A lysine on one strand of the target sits beside a proline in a loop, offering a binder a positive charge and a nonpolar ring close together. The target is a DUF2190 family protein from Romboutsia, possibly one domain of it, and the binder is a nanobody. All structures and binding outcomes here come from computation, not measurement.

Target: MARYIRKGDTVQKLNNTEQVILYGDVVKLSTRIGIAASTINPGEVGTVNIVGVYEIKAESDEVLAIGETVYLNESGNITKTVGNVVVGIAVEDKASGTPFARVKIG

Starting nanobody: QVQLVESGGGLVQPGGSLRLSCVDSRSDVGYYVNNWYRQAPGKERELVAALFRDGSTFYADSVKGRFTISRDNAKNTVYLQMRDLKPEDTAVYYCNLRSITRADDDPWGQGTQVTVSS

Computed backbone of the complex, before any changes:
């Protein structure tokens, strides 16, 4: 049995690092990602978007088709190579030679 | 309102060099993905180079090794250093700021003409 709480488009995330998280940064959330909804200074709690369509830096030489599952690699790039951090799906075709992908997270 | 001013274009011989500049007096260029596009007559605008906020770069295959994108945050200026220019590089060059908040929110500059001919 499940009880509704809220739509769930965001989470509150403590920045427990020594680096500033800038508005729009990709934030690693265990095996998923979010997008910082504001600048989050070290030691502060800030809002992270976990649902939405975003344009994110991607491996330029990879082709993506709409609906493909994509991951975040250790270079911080979207890739179709399976890894431990699942981003979501491509929502537009991506040609080889372009350095960004449009993806739905969440 | 963002206003982008490209400069540094001109007529140059094949094998020559030019340095294009893009000044944005109203925004912090370090907050955006900085792009250079070009458009030759009768062709669609193509992405030539991108400089991401983390300092990483992208270059189109046709210019890789010959062009270098950079920025000077103190001057709010983005550069495109072009070397070993070829007639195929003839185009109007545009800089563009790609906002990470909305896909379509930054205007194009007026562009600067680069002509490579003997």
């Amino acid at each position: 049995m499940a009880r509704y709480i809220r739509k769930g488009d965001t989470v509150q995330k403590l920045n427990n690092t020594e680096q500033v998280i800038l508005y729009g940064d990709v934030v690693k959330l265990s095996t998923r990602i979010g997008i910082a909804a504001s600048t989050i200074n070290p030691g502060e709690v800030g809002t992270v978007n976990i649902v939405g369509v975003y344009e994110i830096k991607a491996e330029s030489d990879e082709v993506l088709a709409i609906g493909e599952t994509v991951y975040l690699n250790e270079s911080g790039n979207i890739t179709k190579t399976v890894g431990n951090v699942v981003v979501g799906i491509a929502v537009e075709d991506k040609a080889s030679g372009t350095p960004f992908a449009r993806v739905k997270i969440g | 309102q963002v206003q982008l001013v490209e400069s540094g274009g001109g007529l140059v011989q094949p094998g020559g060099s030019l340095r294009l500049s893009c000044v944005d007096s109203r925004s912090d260029v370090g907050y955006y993905v900085n792009n250079w596009y070009r458009q030759a007559p009768g062709k669609e605008r193509e992405l030539v180079a991108a400089l991401f906020r983390d300092g990483s770069t992208f270059y189109a295959d046709s210019v890789k090794g010959r062009f270098t994108i950079s920025r000077d945050n103190a001057k709010n200026t983005v550069y495109l250093q072009m070397r070993d220019l070829k007639p195929e590089d003839t185009a109007v060059y545009y800089c563009n700021l790609r906002s990470i908040t909305r896909a379509d929110d930054d205007p194009w500059g007026q562009g600067t003409q680069v002509t490579v001919s003997s």

Numbering runs sequentially along each chain. At the start, the binder's Phe52, Asp54 and Ser56 meet that lysine, Lys57, while its Leu47, Phe52 and Phe58 meet the proline, Pro99. Each design makes one replacement in the running best, initially this nanobody.

## Design 1: position 52

Q: Does Phe52 to Met confer improved recognition of the target?

A: No, predicted recognition worsens. In CDR2, Phe52 rests against the target's Lys57 and Pro99, whereas the methionine variant cannot be placed with confidence. A flexible chain probably substitutes poorly for a flat ring.

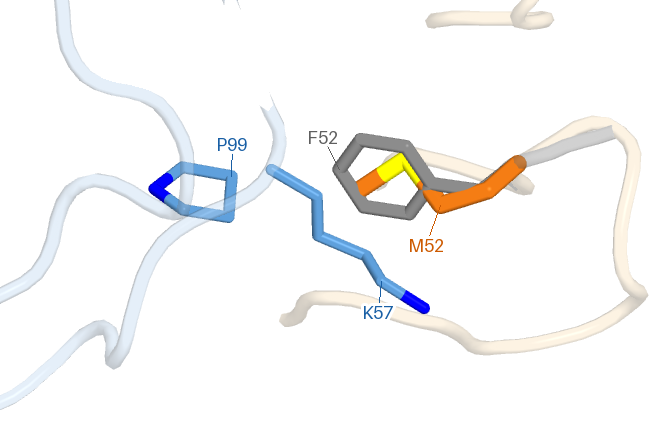
Phe52 to Met, overlaid on the earlier pose near Lys57 and Pro99, with the old side chain gray, the new orange and target residues blue. Dashes in these pictures mark polar contacts in a single prediction; the description keeps to bonds found in a majority of the models.

## Design 2: position 100

Q: Suppose Ile100 to Asn were introduced. What would happen to binding?

A: It is predicted to weaken. Ile100, in CDR3, lies against the target's Gly24, and asparagine yields no reliable binding arrangement. A polar amide may be a poor cover for this spot.

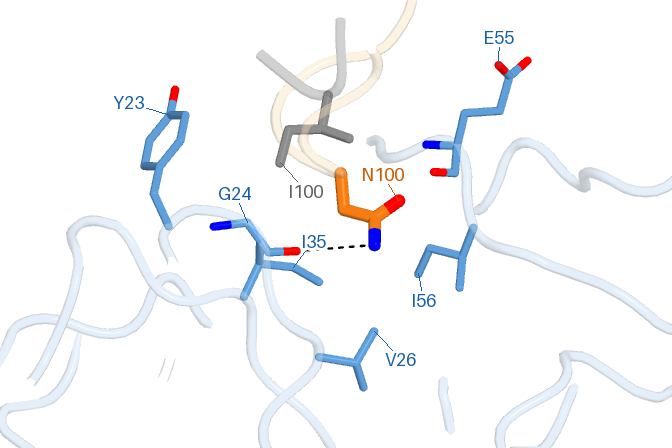
Ile100 to Asn, with the target's Tyr23, Gly24 and Glu55.

## Design 3: position 32

Q: Would the Tyr32 to Ile variant be a stronger or a weaker candidate?

A: Stronger, the prediction suggests. Neither side chain at this CDR1 position touches the target consistently, so the contacts do not explain the gain. Ile32 joins the running best.

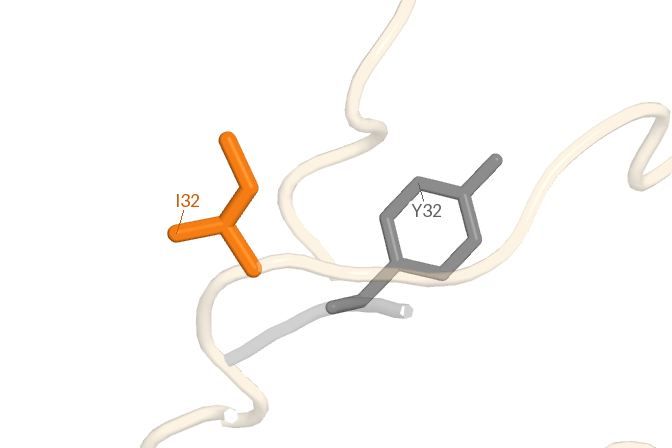
Tyr32 to Ile, with no target residue close enough to draw.

## Design 4: position 100

Q: A basic question: what does Ile100 to Pro do to affinity?

A: Raises it, as modelled. In the running best, isoleucine touches the target's Tyr23; proline touches both Tyr23 and Gly24. Its compact ring may fit snugly while stiffening CDR3. Pro100 is carried forward.

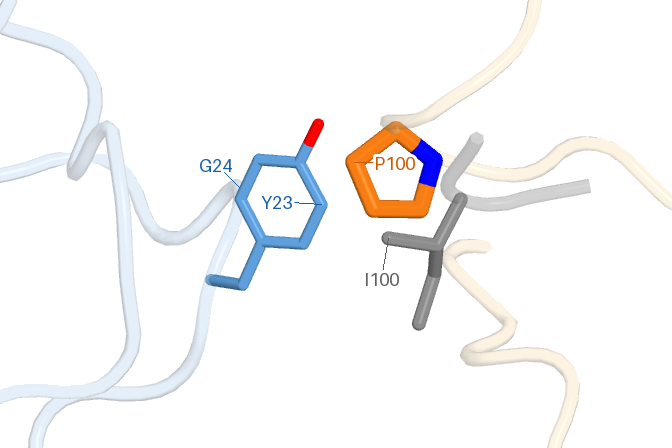
Ile100 to Pro, with the target's Tyr23 and Gly24.

## Design 5: position 100

Q: Does Pro100 to His improve recognition?

A: No, computed recognition worsens. Histidine gives up the packing on the target's Tyr23 and Gly24 and hydrogen bonds to the backbone of its Glu55. That bond apparently does not repay the lost nonpolar fit.

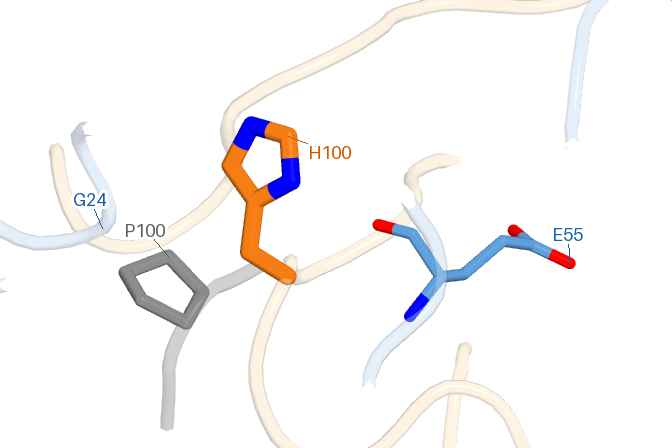
Pro100 to His near the target's Gly24 and Glu55, with the old binder overlaid on the new pose.

## Design 6: position 52

Q: Suppose Phe52 to Ser were introduced. How would binding respond?

A: It is expected to weaken greatly. Phe52 now spans the target's Lys57, Pro99 and Phe100, and with serine the model finds no convincing complex. So small a side chain presumably leaves that surface uncovered.

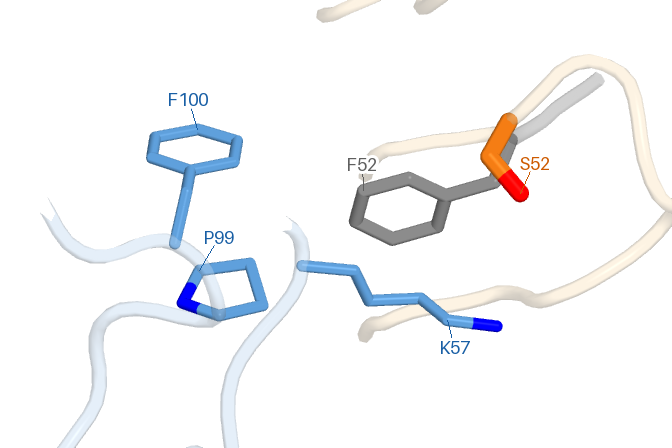
Phe52 to Ser, overlaid on the earlier pose near the target's Lys57, Pro99 and Phe100.

## Design 7: position 54

Q: Would Asp54 to Tyr make a stronger or a weaker candidate?

A: Stronger, by prediction. This CDR2 aspartate forms a salt bridge with the target's Lys57. Tyrosine instead leans on the target's Leu22 and Asp25 and hydrogen bonds to Asp25. Packing plus a hydrogen bond seems worth more here than the charge pair. Tyr54 enters the running best.

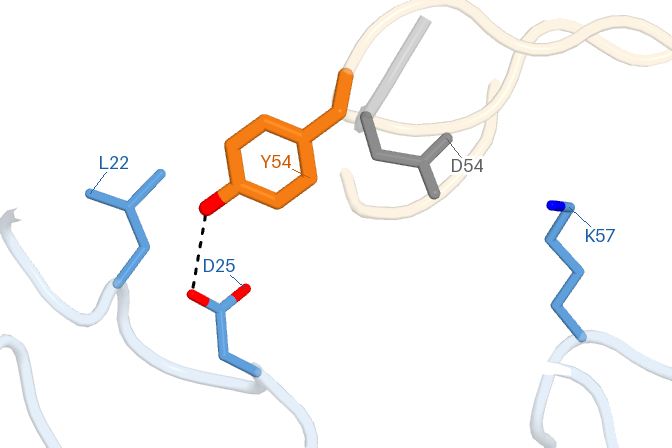
Asp54 to Tyr, with the target's Leu22, Asp25 and Lys57.

## Design 8: position 101

Q: What does Thr101 to Val do to affinity?

A: Reduces it sharply, in the prediction. Thr101, in CDR3, only grazes the target's Tyr23, yet the valine variant has no dependable placement. Valine is similar in shape, so the missing hydroxyl may matter, though the contacts do not show how.

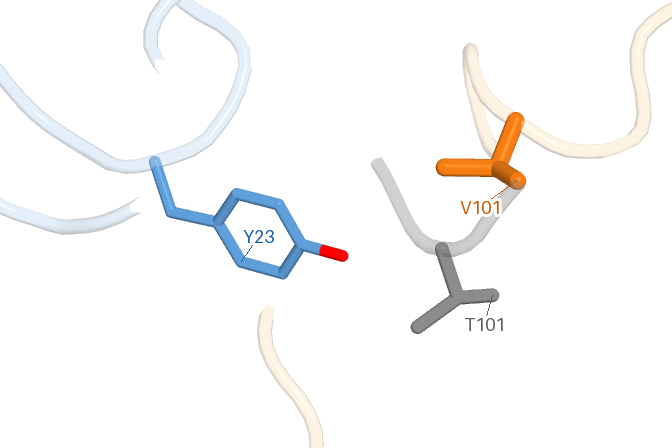
Thr101 to Val, overlaid on the earlier pose near the target's Tyr23.

## Design 9: position 53

Q: Does Arg53 to Met confer improved recognition?

A: No, predicted recognition is far worse. Arg53, in CDR2, lies along the target's Leu22, hydrogen bonds to its Tyr23 backbone and forms a salt bridge with its Asp25. Methionine leaves the complex uncertain, probably because it can supply neither polar interaction.

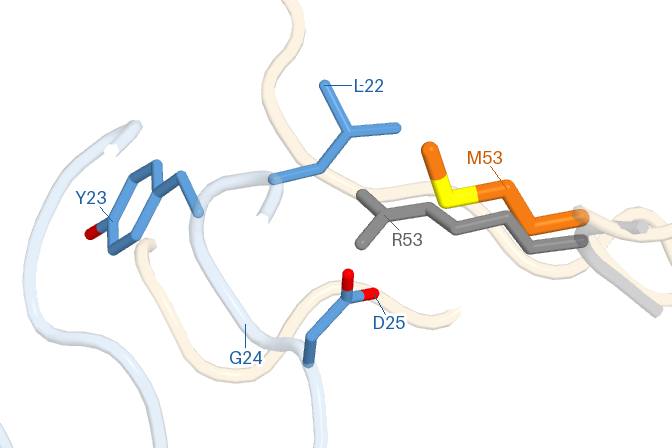
Arg53 to Met, overlaid on the earlier pose near the target's Leu22, Tyr23, Gly24 and Asp25.

## Design 10: position 101

Q: Suppose Thr101 to Ile were introduced. What would happen?

A: Modelled binding would weaken greatly. Where threonine brushes the target's Tyr23, isoleucine presses on the target's Tyr23, Gly24 and Tyr54. Wider contact need not mean a better design. Like valine, isoleucine lacks the hydroxyl, which may be the shared problem.

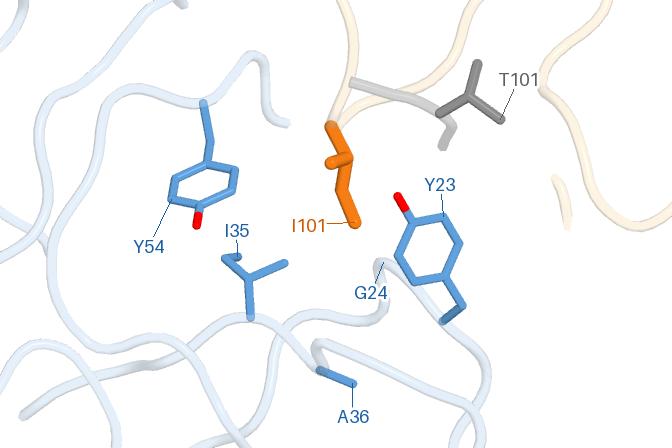
Thr101 to Ile near the target's Tyr23, Gly24 and Tyr54, with the old binder overlaid on the new pose.

## Design 11: position 52

Q: Would the Phe52 to Pro variant be stronger or weaker?

A: Much weaker, the computation suggests. The ring covering the target's Lys57, Pro99 and Phe100 is gone, and no trustworthy arrangement emerges. Like methionine and serine, proline offers no aromatic face, and it may also distort CDR2.

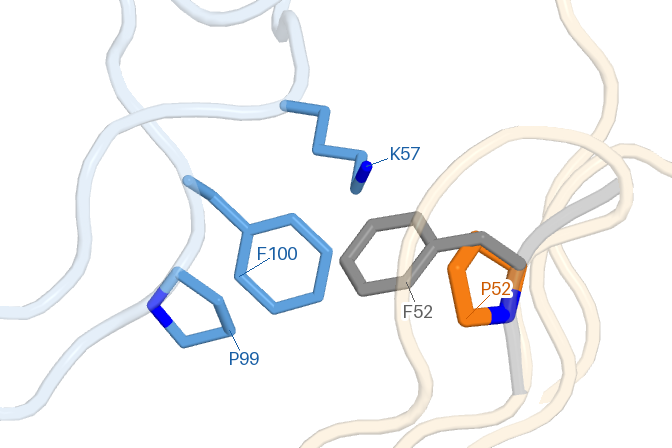
Phe52 to Pro, overlaid on the earlier pose near the target's Lys57, Pro99 and Phe100.

## Design 12: position 50

Q: And what does Ala50 to Pro do to affinity?

A: Reduces it greatly, as predicted here. Ala50, at the start of CDR2, makes only glancing contact with the target's Phe100. The proline variant cannot be positioned reliably, perhaps because its ring crowds the site or disturbs the backbone.

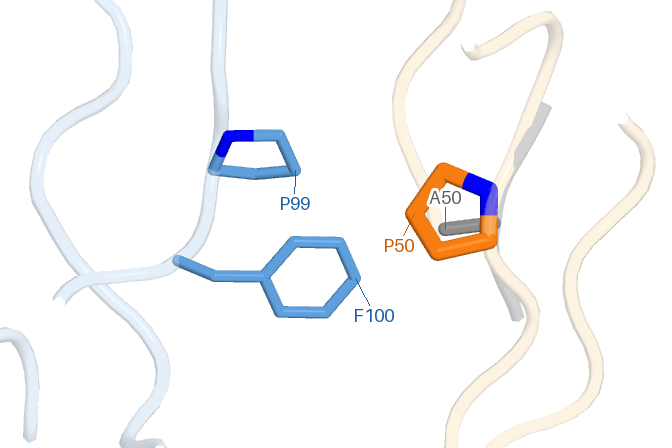
Ala50 to Pro, overlaid on the earlier pose near the target's Pro99 and Phe100.

## Design 13: position 100

Q: Does Pro100 to Met improve recognition?

A: No, modelled recognition is much worse. Proline currently rests on the target's Tyr23, while methionine also reaches the target's Gly24, Ile35 and Tyr54. Taken with asparagine and histidine, this suggests the position needs compactness or rigidity as well as nonpolar character.

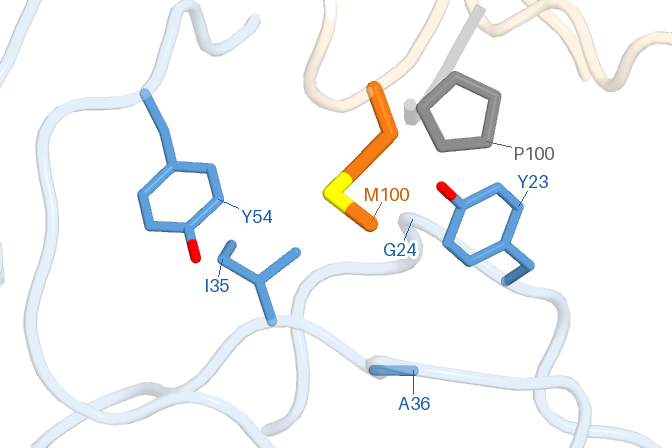
Pro100 to Met, with the target's Tyr23, Gly24, Ile35 and Tyr54.

## Design 14: position 54

Q: Suppose the binder's Tyr54 were changed to Trp. What would happen to binding?

A: It is predicted to weaken greatly. Tyrosine packs against the target's Leu22 and Asp25 and hydrogen bonds to the latter; tryptophan gives no credible complex. Its larger ring probably cannot present a donor where tyrosine does.

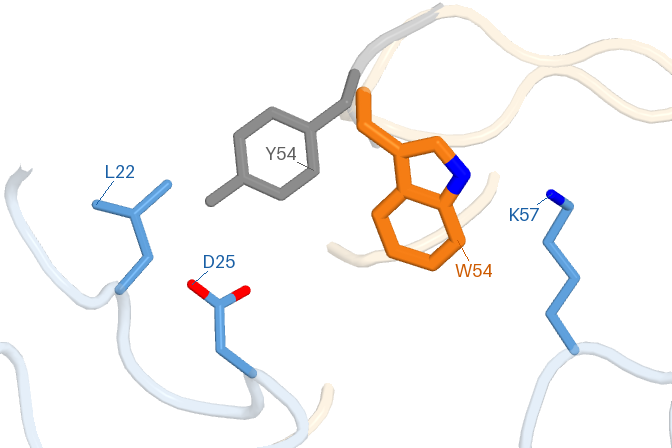
Binder Tyr54 to Trp, overlaid on the earlier pose near the target's Leu22, Asp25 and Lys57.

## Design 15: position 53

Q: Would Arg53 to Tyr make a stronger or a weaker candidate?

A: Far weaker, by prediction. Without arginine's links to the target's Leu22, Tyr23 and Asp25, the binder's placement becomes doubtful. Tyrosine can hydrogen bond but, like methionine, is uncharged, which points to the salt bridge as important.

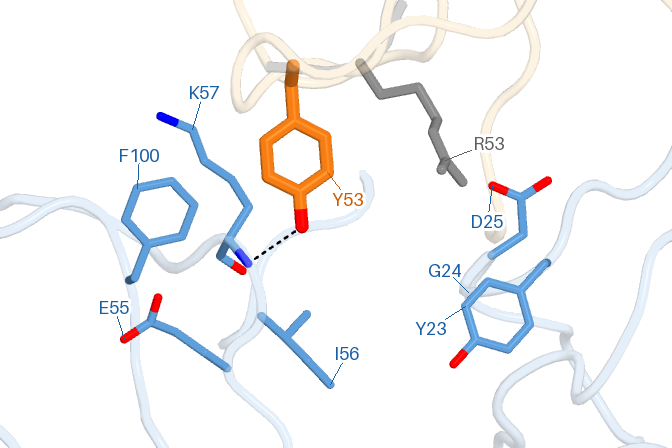
Arg53 to Tyr, with target residues including Tyr23, Gly24 and Asp25.

## Design 16: position 54

Q: What does the binder's Tyr54 to Leu do to affinity?

A: Reduces it steeply, in the model, and no well-defined complex results. Leucine could in principle pack on the target's Leu22, but it cannot hydrogen bond to Asp25. Tyrosine's pairing of ring and hydroxyl seems to be what fits.

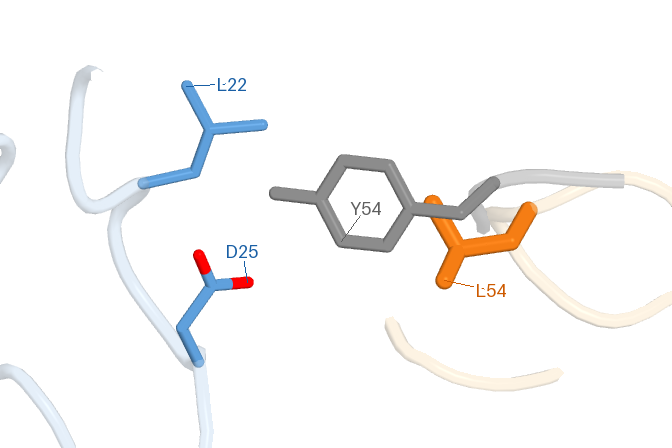
Binder Tyr54 to Leu, with the target's Leu22 and Asp25.

## Design 17: position 50

Q: Does Ala50 to Thr confer improved recognition?

A: No, predicted recognition worsens. Alanine skims the target's Phe100, whereas threonine packs against its Pro99. The binder's Phe52 also loses contact with Phe100, while the binder's Arg98 gains it. As with proline, extra bulk here may unsettle its neighbors.

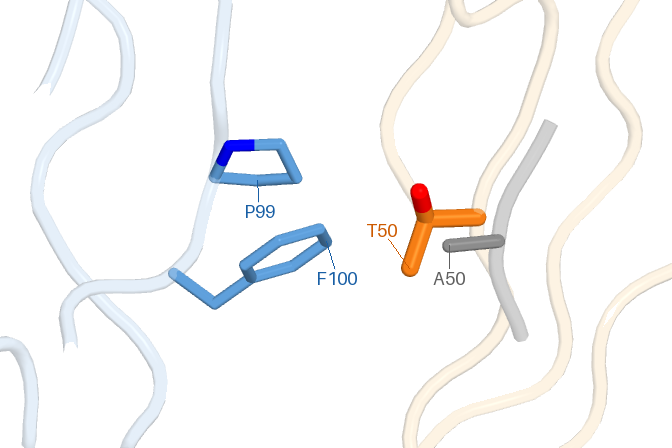
Ala50 to Thr, with the target's Pro99 and Phe100.

## Design 18: position 58

Q: Suppose Phe58 to Leu were introduced. How would binding fare?

A: It is expected to weaken greatly. Phe58, in CDR2, covers the target's loop residues Ser60, Gly97 and Pro99, and the leucine variant finds no secure position. A shorter, branched side chain probably cannot span them.

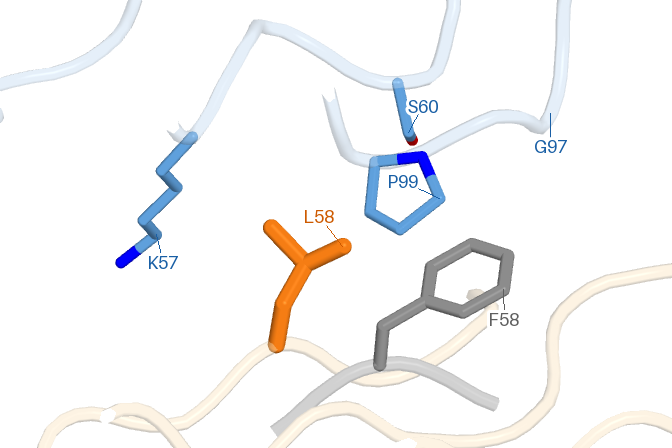
Phe58 to Leu, with the target's Lys57, Ser60, Gly97 and Pro99.

## Design 19: position 52

Q: Would the Phe52 to Trp variant be stronger or weaker?

A: Stronger, the prediction suggests. Tryptophan keeps the contacts with the target's Lys57, Pro99 and Phe100, plausibly covering them more fully. The binder's Ser56 trades its hydrogen bond to Lys57 for packing. The binder's Arg98 gains contact with Phe100 and no longer sits near the like charge of the target's Arg102. Trp52 is kept.

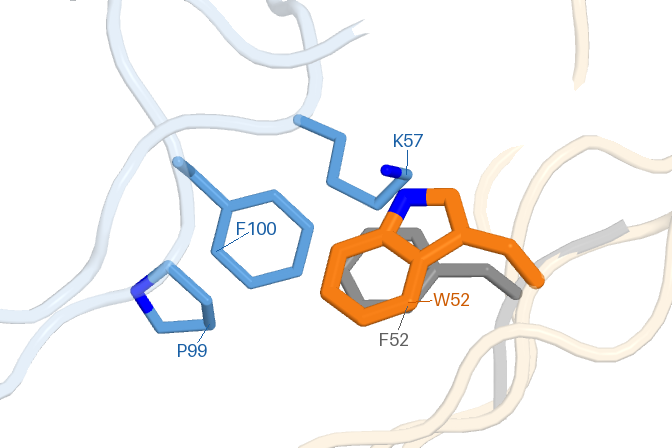
Phe52 to Trp, with the target's Lys57, Pro99 and Phe100.

## What the target wants

The best design overall carries Tyr32 to Ile, Phe52 to Trp, Asp54 to Tyr and Ile100 to Pro. It is predicted to bind far better than the start, with a confidently modelled interface.

Final nanobody: QVQLVESGGGLVQPGGSLRLSCVDSRSDVGYIVNNWYRQAPGKERELVAALWRYGSTFYADSVKGRFTISRDNAKNTVYLQMRDLKPEDTAVYYCNLRSPTRADDDPWGQGTQVTVSS

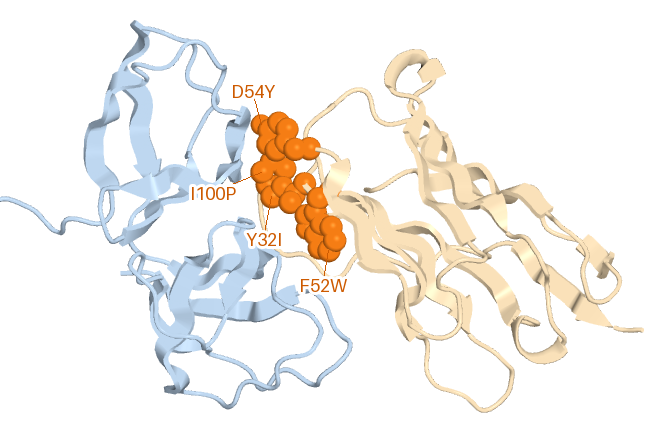
The final complex, with the target pale blue, the binder pale orange and the changed side chains as orange spheres.

The predictions favor aromatic rings at binder positions 52 and 58: tryptophan over the target's Lys57, Pro99 and Phe100, and phenylalanine over its Ser60, Gly97 and Pro99. Around the target's Leu22 and Asp25, they favor the binder's Arg53 for its charge and Tyr54 for its ring and hydroxyl. Against the target's Tyr23, they favor compact Pro100 and polar Thr101. Ile32 helps without steady contact. The binder's Val33, Leu47, Ser56 and Arg98, the last paired with the target's Glu55, also line the interface but are untested.

The predictions disfavor losing either aromatic ring, removing the charge at 53, enlarging Ala50, putting tryptophan or leucine at 54, using polar or long side chains at 100, and making 101 purely nonpolar, even when a replacement touches more of the target.